User: What do you make of this target, an antibiotic biosynthesis monooxygenase from Gemmatimonas sp., and this nanobody?

Target: MSQSATTTPTTTPCLEIAVSDVHTSALDEFPAQQVAVHDALRAVPGFIASERLQGLSTPTLFADYITWASRESAEAAAAQMAVMPVAAGFMASIRTMRTFAHLPVQPSTSGEGGL

Starting nanobody: QVQLVESGGGSVQAGGSLRLSCAASGYVSRIKLFGWFRQAPGKEREGVAALIVKTGTAYYADSVKGRFTVSLDNAKNTVYLQMNSLKPEDTALYYCAASLDDGMFFGGSELFQYWGQGTQVTVSA

Model: The site combines an alanine-rich helical surface, around target Ala79, with a strand running through Met97 and Phe100. The nanobody's CDR1 and CDR2 meet the helical part, while CDR3 reaches the strand. Numbering is sequential along each chain, not an antibody scheme. All structures and outcomes here are computed predictions of the interface, not measurements.

User: The first trial is p.Tyr59His, in CDR2, where tyrosine rests against target Ala79 and Gln80. What happens?

Model: Predicted affinity decreases sharply. Histidine reaches the same residues, but binder Met104 loses target Ala101. The smaller, more polar ring may cover the helix less well.

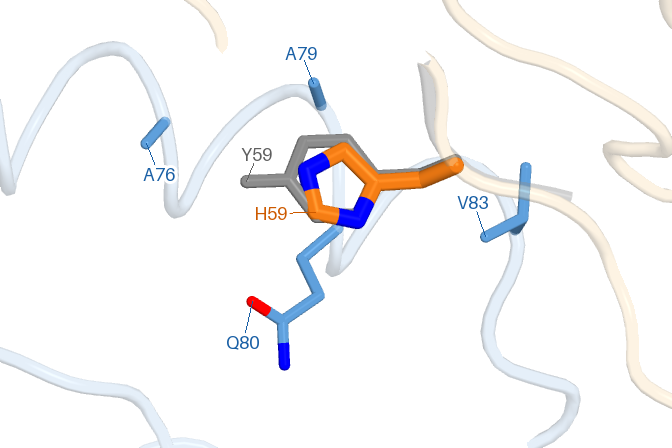
p.Tyr59His beside target Ala79 and Gln80, with the old side chain gray, the new one orange and target residues blue. Here and below, any dashes link polar atoms that lie close in one sampled model; the text counts only contacts that most of the models share.

User: And p.Gly103Arg/p.Ser109Ile in CDR3? The glycine grazes target Phe100 and Ala101, and the serine meets Ile94.

Model: The pair comes out behind in the prediction. Arginine lies against target Phe100, but isoleucine finds no lasting partner, and the repositioned binder loses target Glu75, Ala92 and Ala101. Either bulkier residue could be disturbing the loop.

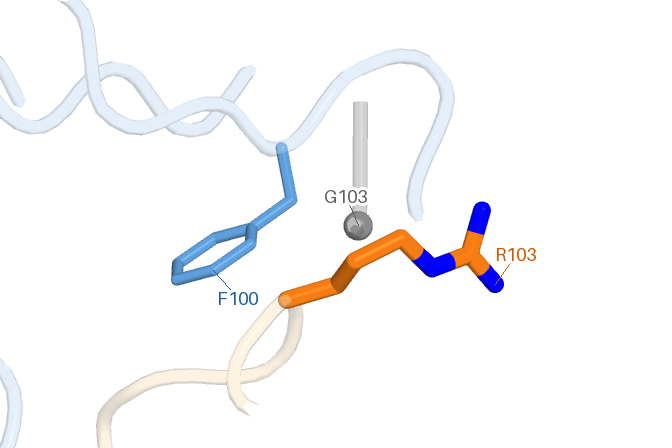
p.Gly103Arg with target Phe100.

User: What about p.Phe106Ser/p.Leu111Met? In CDR3, Phe106 skims target Met97 and Arg98, while Leu111 contacts Met97 and Phe100.

Model: The modelled interface improves, making this the working design. Met111 reaches target Ala78, Met81, Ala82 and Phe100, while Ser106 only brushes Met97. Binder Gly108 loses its backbone hydrogen bond to target Met97. Flexible methionine may suit this nonpolar patch, but either substitution could supply the gain.

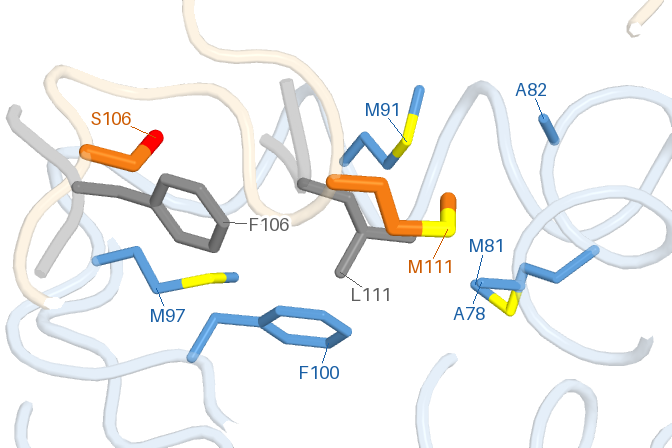
p.Phe106Ser/p.Leu111Met with target Ala78, Met81, Ala82, Met97 and Phe100.

User: Does p.Met104Thr matter? This CDR3 methionine now only skirts target Thr99 and Phe100.

Model: Predicted affinity is essentially unchanged. Threonine holds no consistent contact, and binder Lys32 loses packing with target Glu75. The methionine seems to contribute little here.

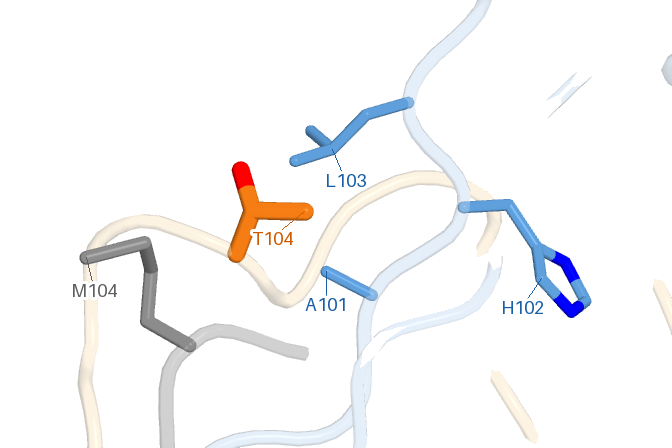
p.Met104Thr near target Ala101, His102 and Leu103.

User: How does p.Tyr59Leu/p.Gly108Leu fare? Tyr59 covers target Ala79 and Gln80, and Gly108 lightly meets Arg95 through Met97.

Model: It is predicted to bind much more weakly. Leu59 keeps both partners and Leu108 grazes target Thr96 and Met97, but binder Lys32 loses its salt bridge to target Glu75. Losing the aromatic ring may matter, though the effects are inseparable.

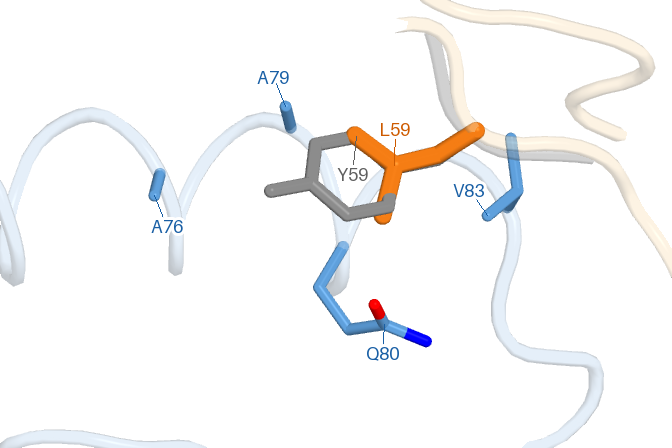
p.Tyr59Leu with target Ala79 and Gln80.

User: And p.Tyr59Ile/p.Phe105Ile? Besides that tyrosine, it replaces a CDR3 phenylalanine brushing target Met97 and Arg98.

Model: The modelled interface deteriorates badly. Ile59 retains target Ala79 and Gln80, Ile105 skims Phe100 and Ala101, and the same salt bridge disappears. A branched chain may be a poor stand-in for either flat ring.

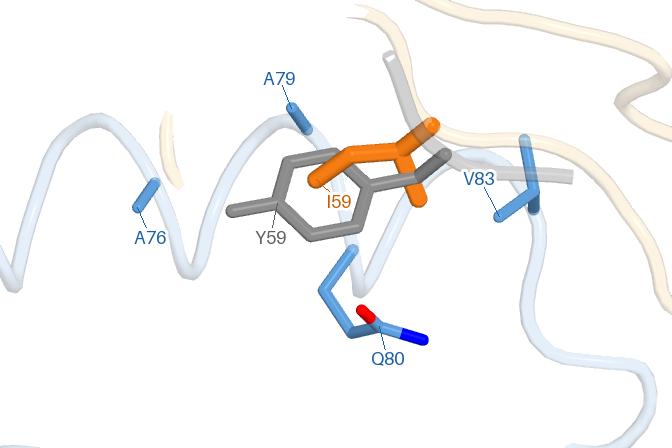
p.Tyr59Ile with target Ala79 and Gln80.

User: What does p.Ala50Val do, where CDR2 sits against target Ala79?

Model: It comes out level in the prediction. Valine keeps that contact as the binder resettles. CDR3 gains target Ala78, Met91 and Ile94, while binder Lys32, Tyr59 and Met111 each lose a partner, so the changes may cancel.

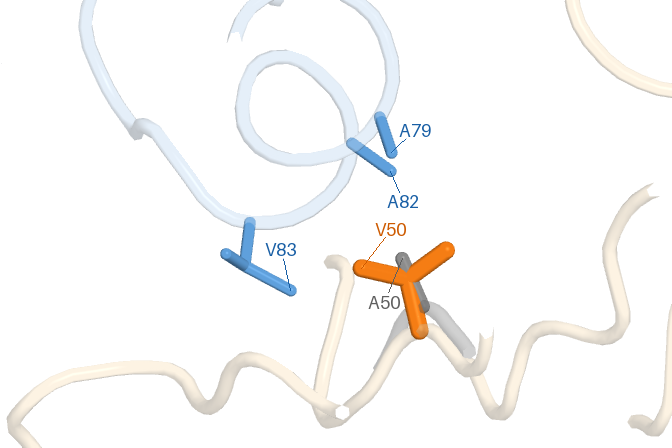
p.Ala50Val with target Ala79, Ala82 and Val83.

User: Next is p.Gly108Pro, at the glycine skimming target Arg95 through Met97.

Model: Predicted affinity holds steady. Proline grazes target Met97 through Thr99. Binder Asp101 gains a salt bridge to target Arg71 while binder Lys32 loses its own, perhaps an even trade.

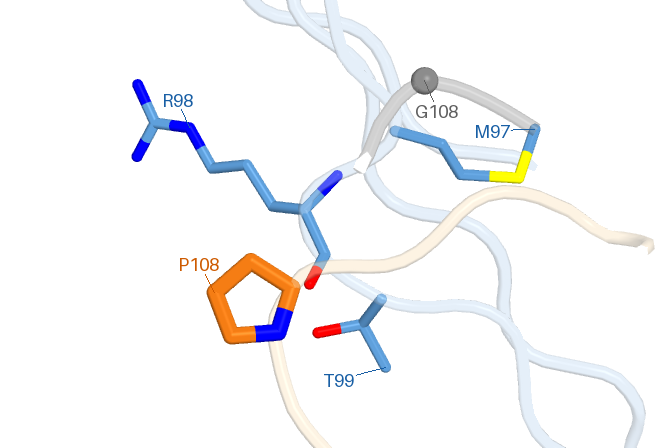
p.Gly108Pro with target Met97, Arg98 and Thr99, the old binder overlaid on the new pose.

User: And p.Phe112Ile, where CDR3 leans on target Ala82?

Model: The prediction hardly moves. Isoleucine has no persistent partner, and binder Lys32 loses packing with target Glu75. The ring's contact appears dispensable.

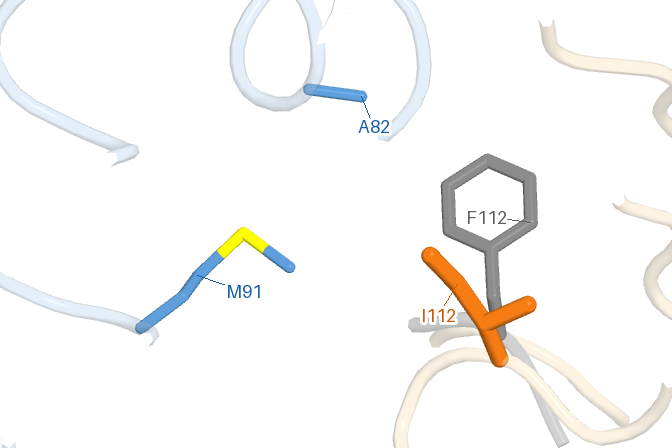
p.Phe112Ile with target Ala82 and Met91.

User: What of p.Ala50Lys/p.Tyr59Asn? Both old residues touch target Ala79, and the tyrosine also meets Gln80.

Model: Predicted affinity is far lower, and no binding arrangement is reliable enough to read contacts from. A long, charged lysine and a polar asparagine plausibly suit this alanine-rich surface poorly.

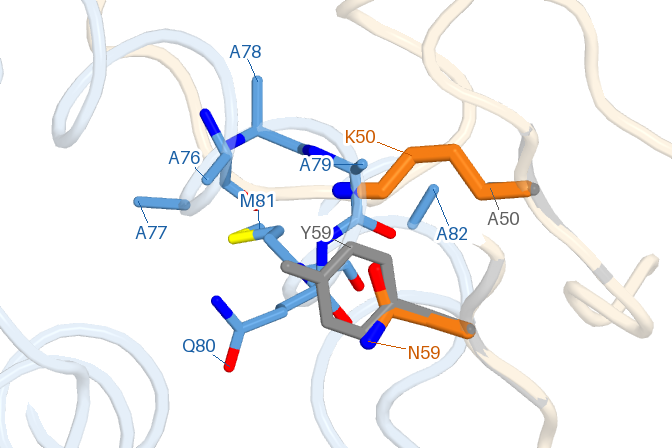
p.Ala50Lys/p.Tyr59Asn near target Ala76 through Ala82, the variant overlaid on the earlier design's pose.

User: How about p.Asp102Gln? This CDR3 aspartate has no regular target partner.

Model: Predicted affinity decreases. Glutamine brushes target Glu75, the binder moves, and its Met111 loses target Phe100. The aspartate may help through charge or loop shape, but the contacts leave that open.

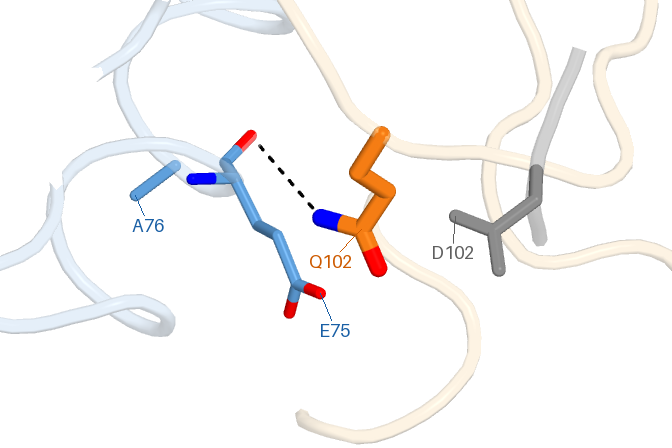
p.Asp102Gln with target Glu75 and Ala76, the old binder overlaid on the new pose.

User: And p.Gly107His, at a CDR3 glycine just reaching target Thr96?

Model: The modelled interface is about as good as before. Histidine skims target Met97 and Arg98, and binder Gly108 regains its backbone bond. There seems to be room for a ring, but little for it to grip.

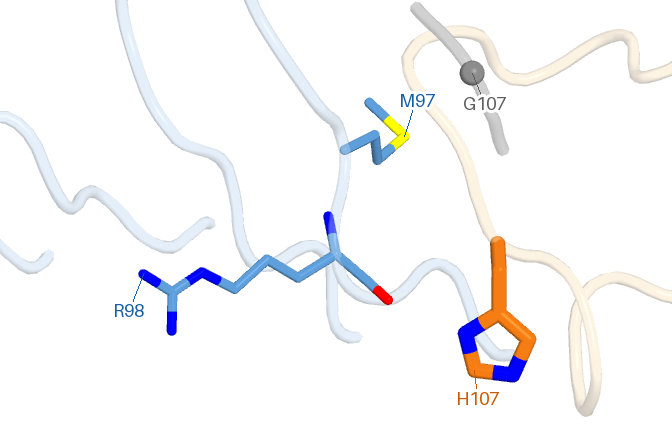
p.Gly107His with target Met97 and Arg98, the old binder overlaid on the new pose.

User: What happens with p.Tyr59Val, again over target Ala79 and Gln80?

Model: It is predicted to bind more weakly. Valine keeps both and adds target Val83, but the binder reorients: its Leu33 and Ala50 lose target Ala79, and its Met111 loses Phe100. Tyrosine's shape may help seat the wider interface.

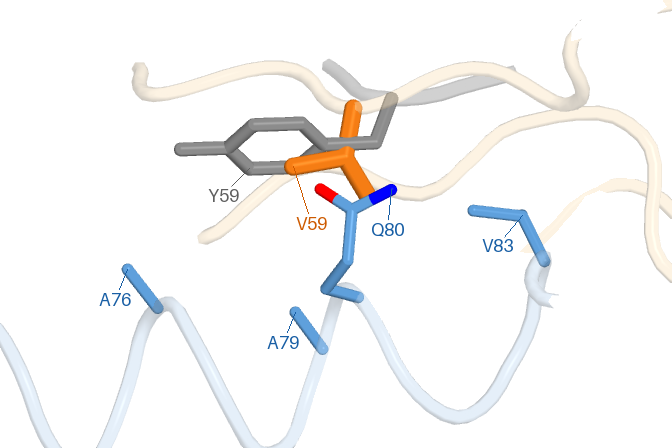
p.Tyr59Val with target Ala79, Gln80 and Val83.

User: And p.Ser106Asn/p.Glu110Gln in CDR3? The serine grazes target Met97, and the glutamate lies against Met91.

Model: Predicted affinity stays about the same. Asn106 has no stable contact, Gln110 lightly meets target Met91 and Met97, and binder Gly108 recovers its backbone bond. Removing the charge and restoring that bond are apparently not enough in this pair.

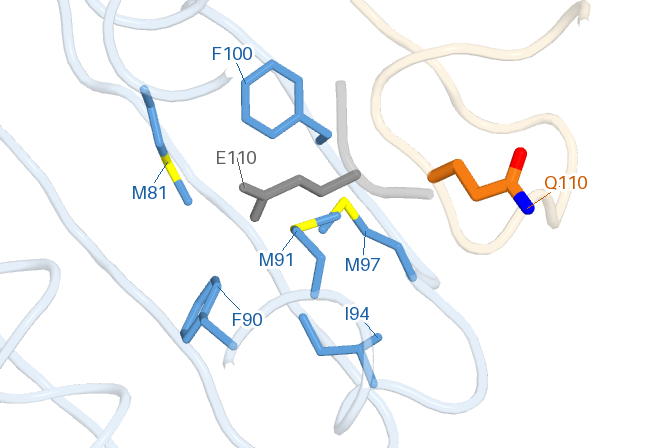
p.Glu110Gln with target Met81, Met91, Met97 and Phe100.

User: What about p.Glu110His, replacing that same glutamate against target Met91?

Model: This comes out ahead in the prediction and becomes the working design. Histidine keeps target Met91. Binder Leu33 gains target Ala78, binder Phe105 gains Thr99, and the Gly108 backbone bond returns. A largely neutral ring probably fits these nonpolar surroundings better than a flexible, polar chain.

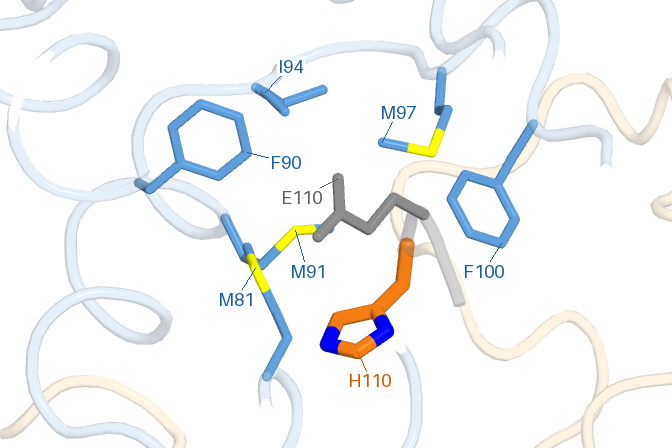
p.Glu110His with target Met81, Phe90, Met91, Ile94, Met97 and Phe100.

User: How does p.Met111Val do? The methionine now contacts target Ala78 and Phe100.

Model: The two are on a par in the prediction. Valine meets target Met97 and Phe100. Binder Phe105 trades target Thr99 for Met97 and a backbone bond to Phe100, and binder Met104 gains Ala101. The loop seems able to compensate for a shorter nonpolar chain.

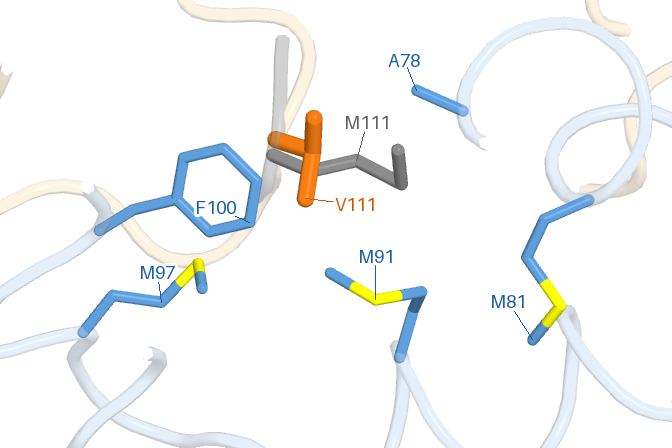
p.Met111Val with target Ala78, Met97 and Phe100.

User: And p.Tyr59Ala/p.Phe112Val? The tyrosine covers target Ala79 and Gln80, and the phenylalanine touches Ala82.

Model: Predicted affinity decreases steeply. Ala59 keeps its partners, but Val112 has none. The displaced binder gains a salt bridge from its Lys54 to target Glu75 and contacts with Met97, yet loses target Ala76, Gly89 and Ala92. Since isoleucine is tolerated at 112, the missing tyrosine is the likelier cause.

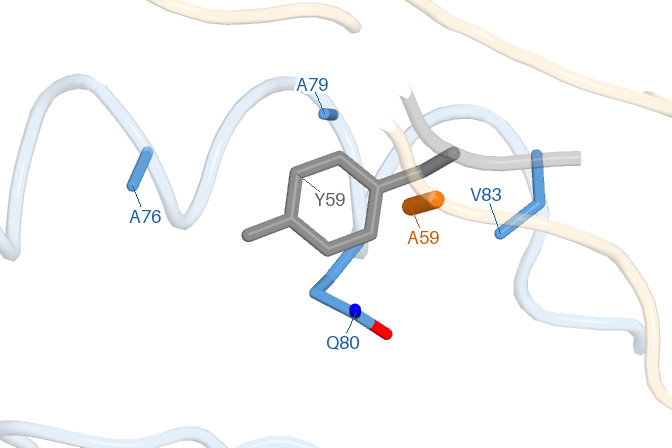
p.Tyr59Ala with target Ala79 and Gln80.

User: What about p.Gly103Ser/p.Gly108Ala? Gly103 now lacks a consistent partner, and Gly108 hydrogen-bonds to the backbone of target Met97.

Model: Predicted affinity is much the same. Ser103 stays unengaged and Ala108 keeps the bond, which uses main-chain atoms and so can survive a small side chain.

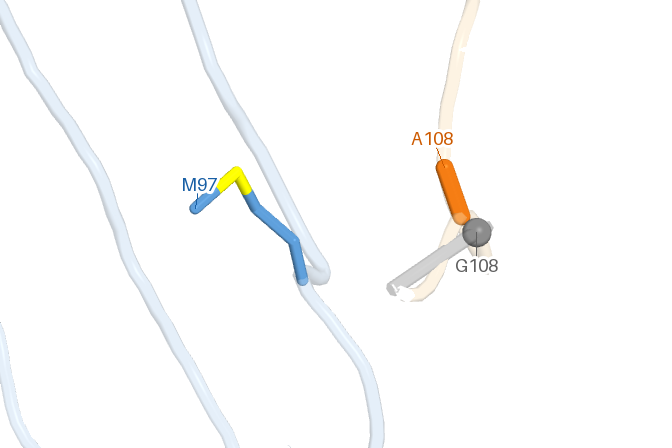
p.Gly108Ala with target Met97.

User: And p.His110Tyr, at the histidine against target Met91?

Model: The modelled interface neither improves nor deteriorates appreciably. Tyrosine reaches target Ala18, Met81, Phe90, Met91, Ile94, Met97 and Phe100, and binder Phe37 gains Met91, but the Gly108 backbone bond goes. Either ring appears suitable, and broader contact need not mean tighter predicted binding.

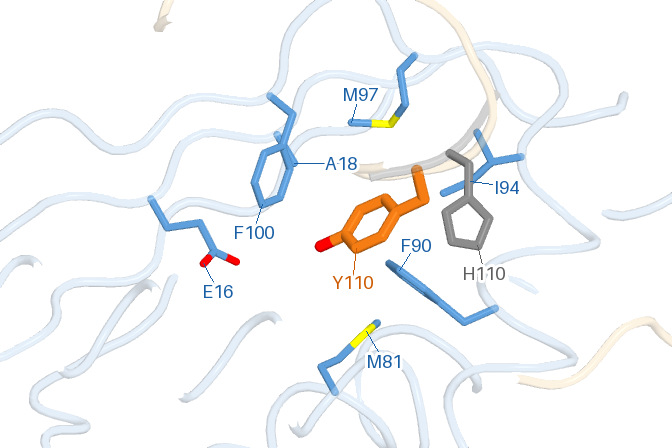
p.His110Tyr with target Ala18, Met81, Phe90, Ile94, Met97 and Phe100.

User: Which design is best overall?

Model: The one carrying p.Phe106Ser/p.Glu110His/p.Leu111Met. It is predicted to bind much more tightly than the start, with a confidently modelled interface.

Final nanobody: QVQLVESGGGSVQAGGSLRLSCAASGYVSRIKLFGWFRQAPGKEREGVAALIVKTGTAYYADSVKGRFTVSLDNAKNTVYLQMNSLKPEDTALYYCAASLDDGMFSGGSHMFQYWGQGTQVTVSA

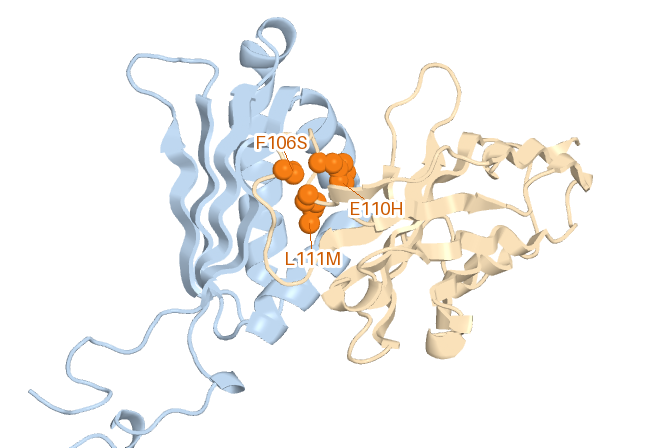
The final complex, with the target pale blue, the binder pale orange and side chains that differ from the start as orange spheres.

User: So what does this target want from a binder?

Model: The predictions favor tyrosine at binder 59, over target Ala79 and Gln80, with nonpolar Leu33, Ala50 and Ile52 alongside. In CDR3 they favor a ring at 110, histidine or tyrosine, against target Met91, and a nonpolar chain at 111, methionine or valine, against Phe100. Around these, binder Lys32 and Asp102 form salt bridges with target Glu75 and Arg71, and framework Glu44 hydrogen-bonds to the backbone of target Gly89. Binder positions 104, 107, 108 and 112 tolerate some change without gain.

The predictions argue most strongly against replacing binder Tyr59, since every variant lacking it falls behind. They also disfavor glutamine at 102 and arginine at 103 paired with isoleucine at 109.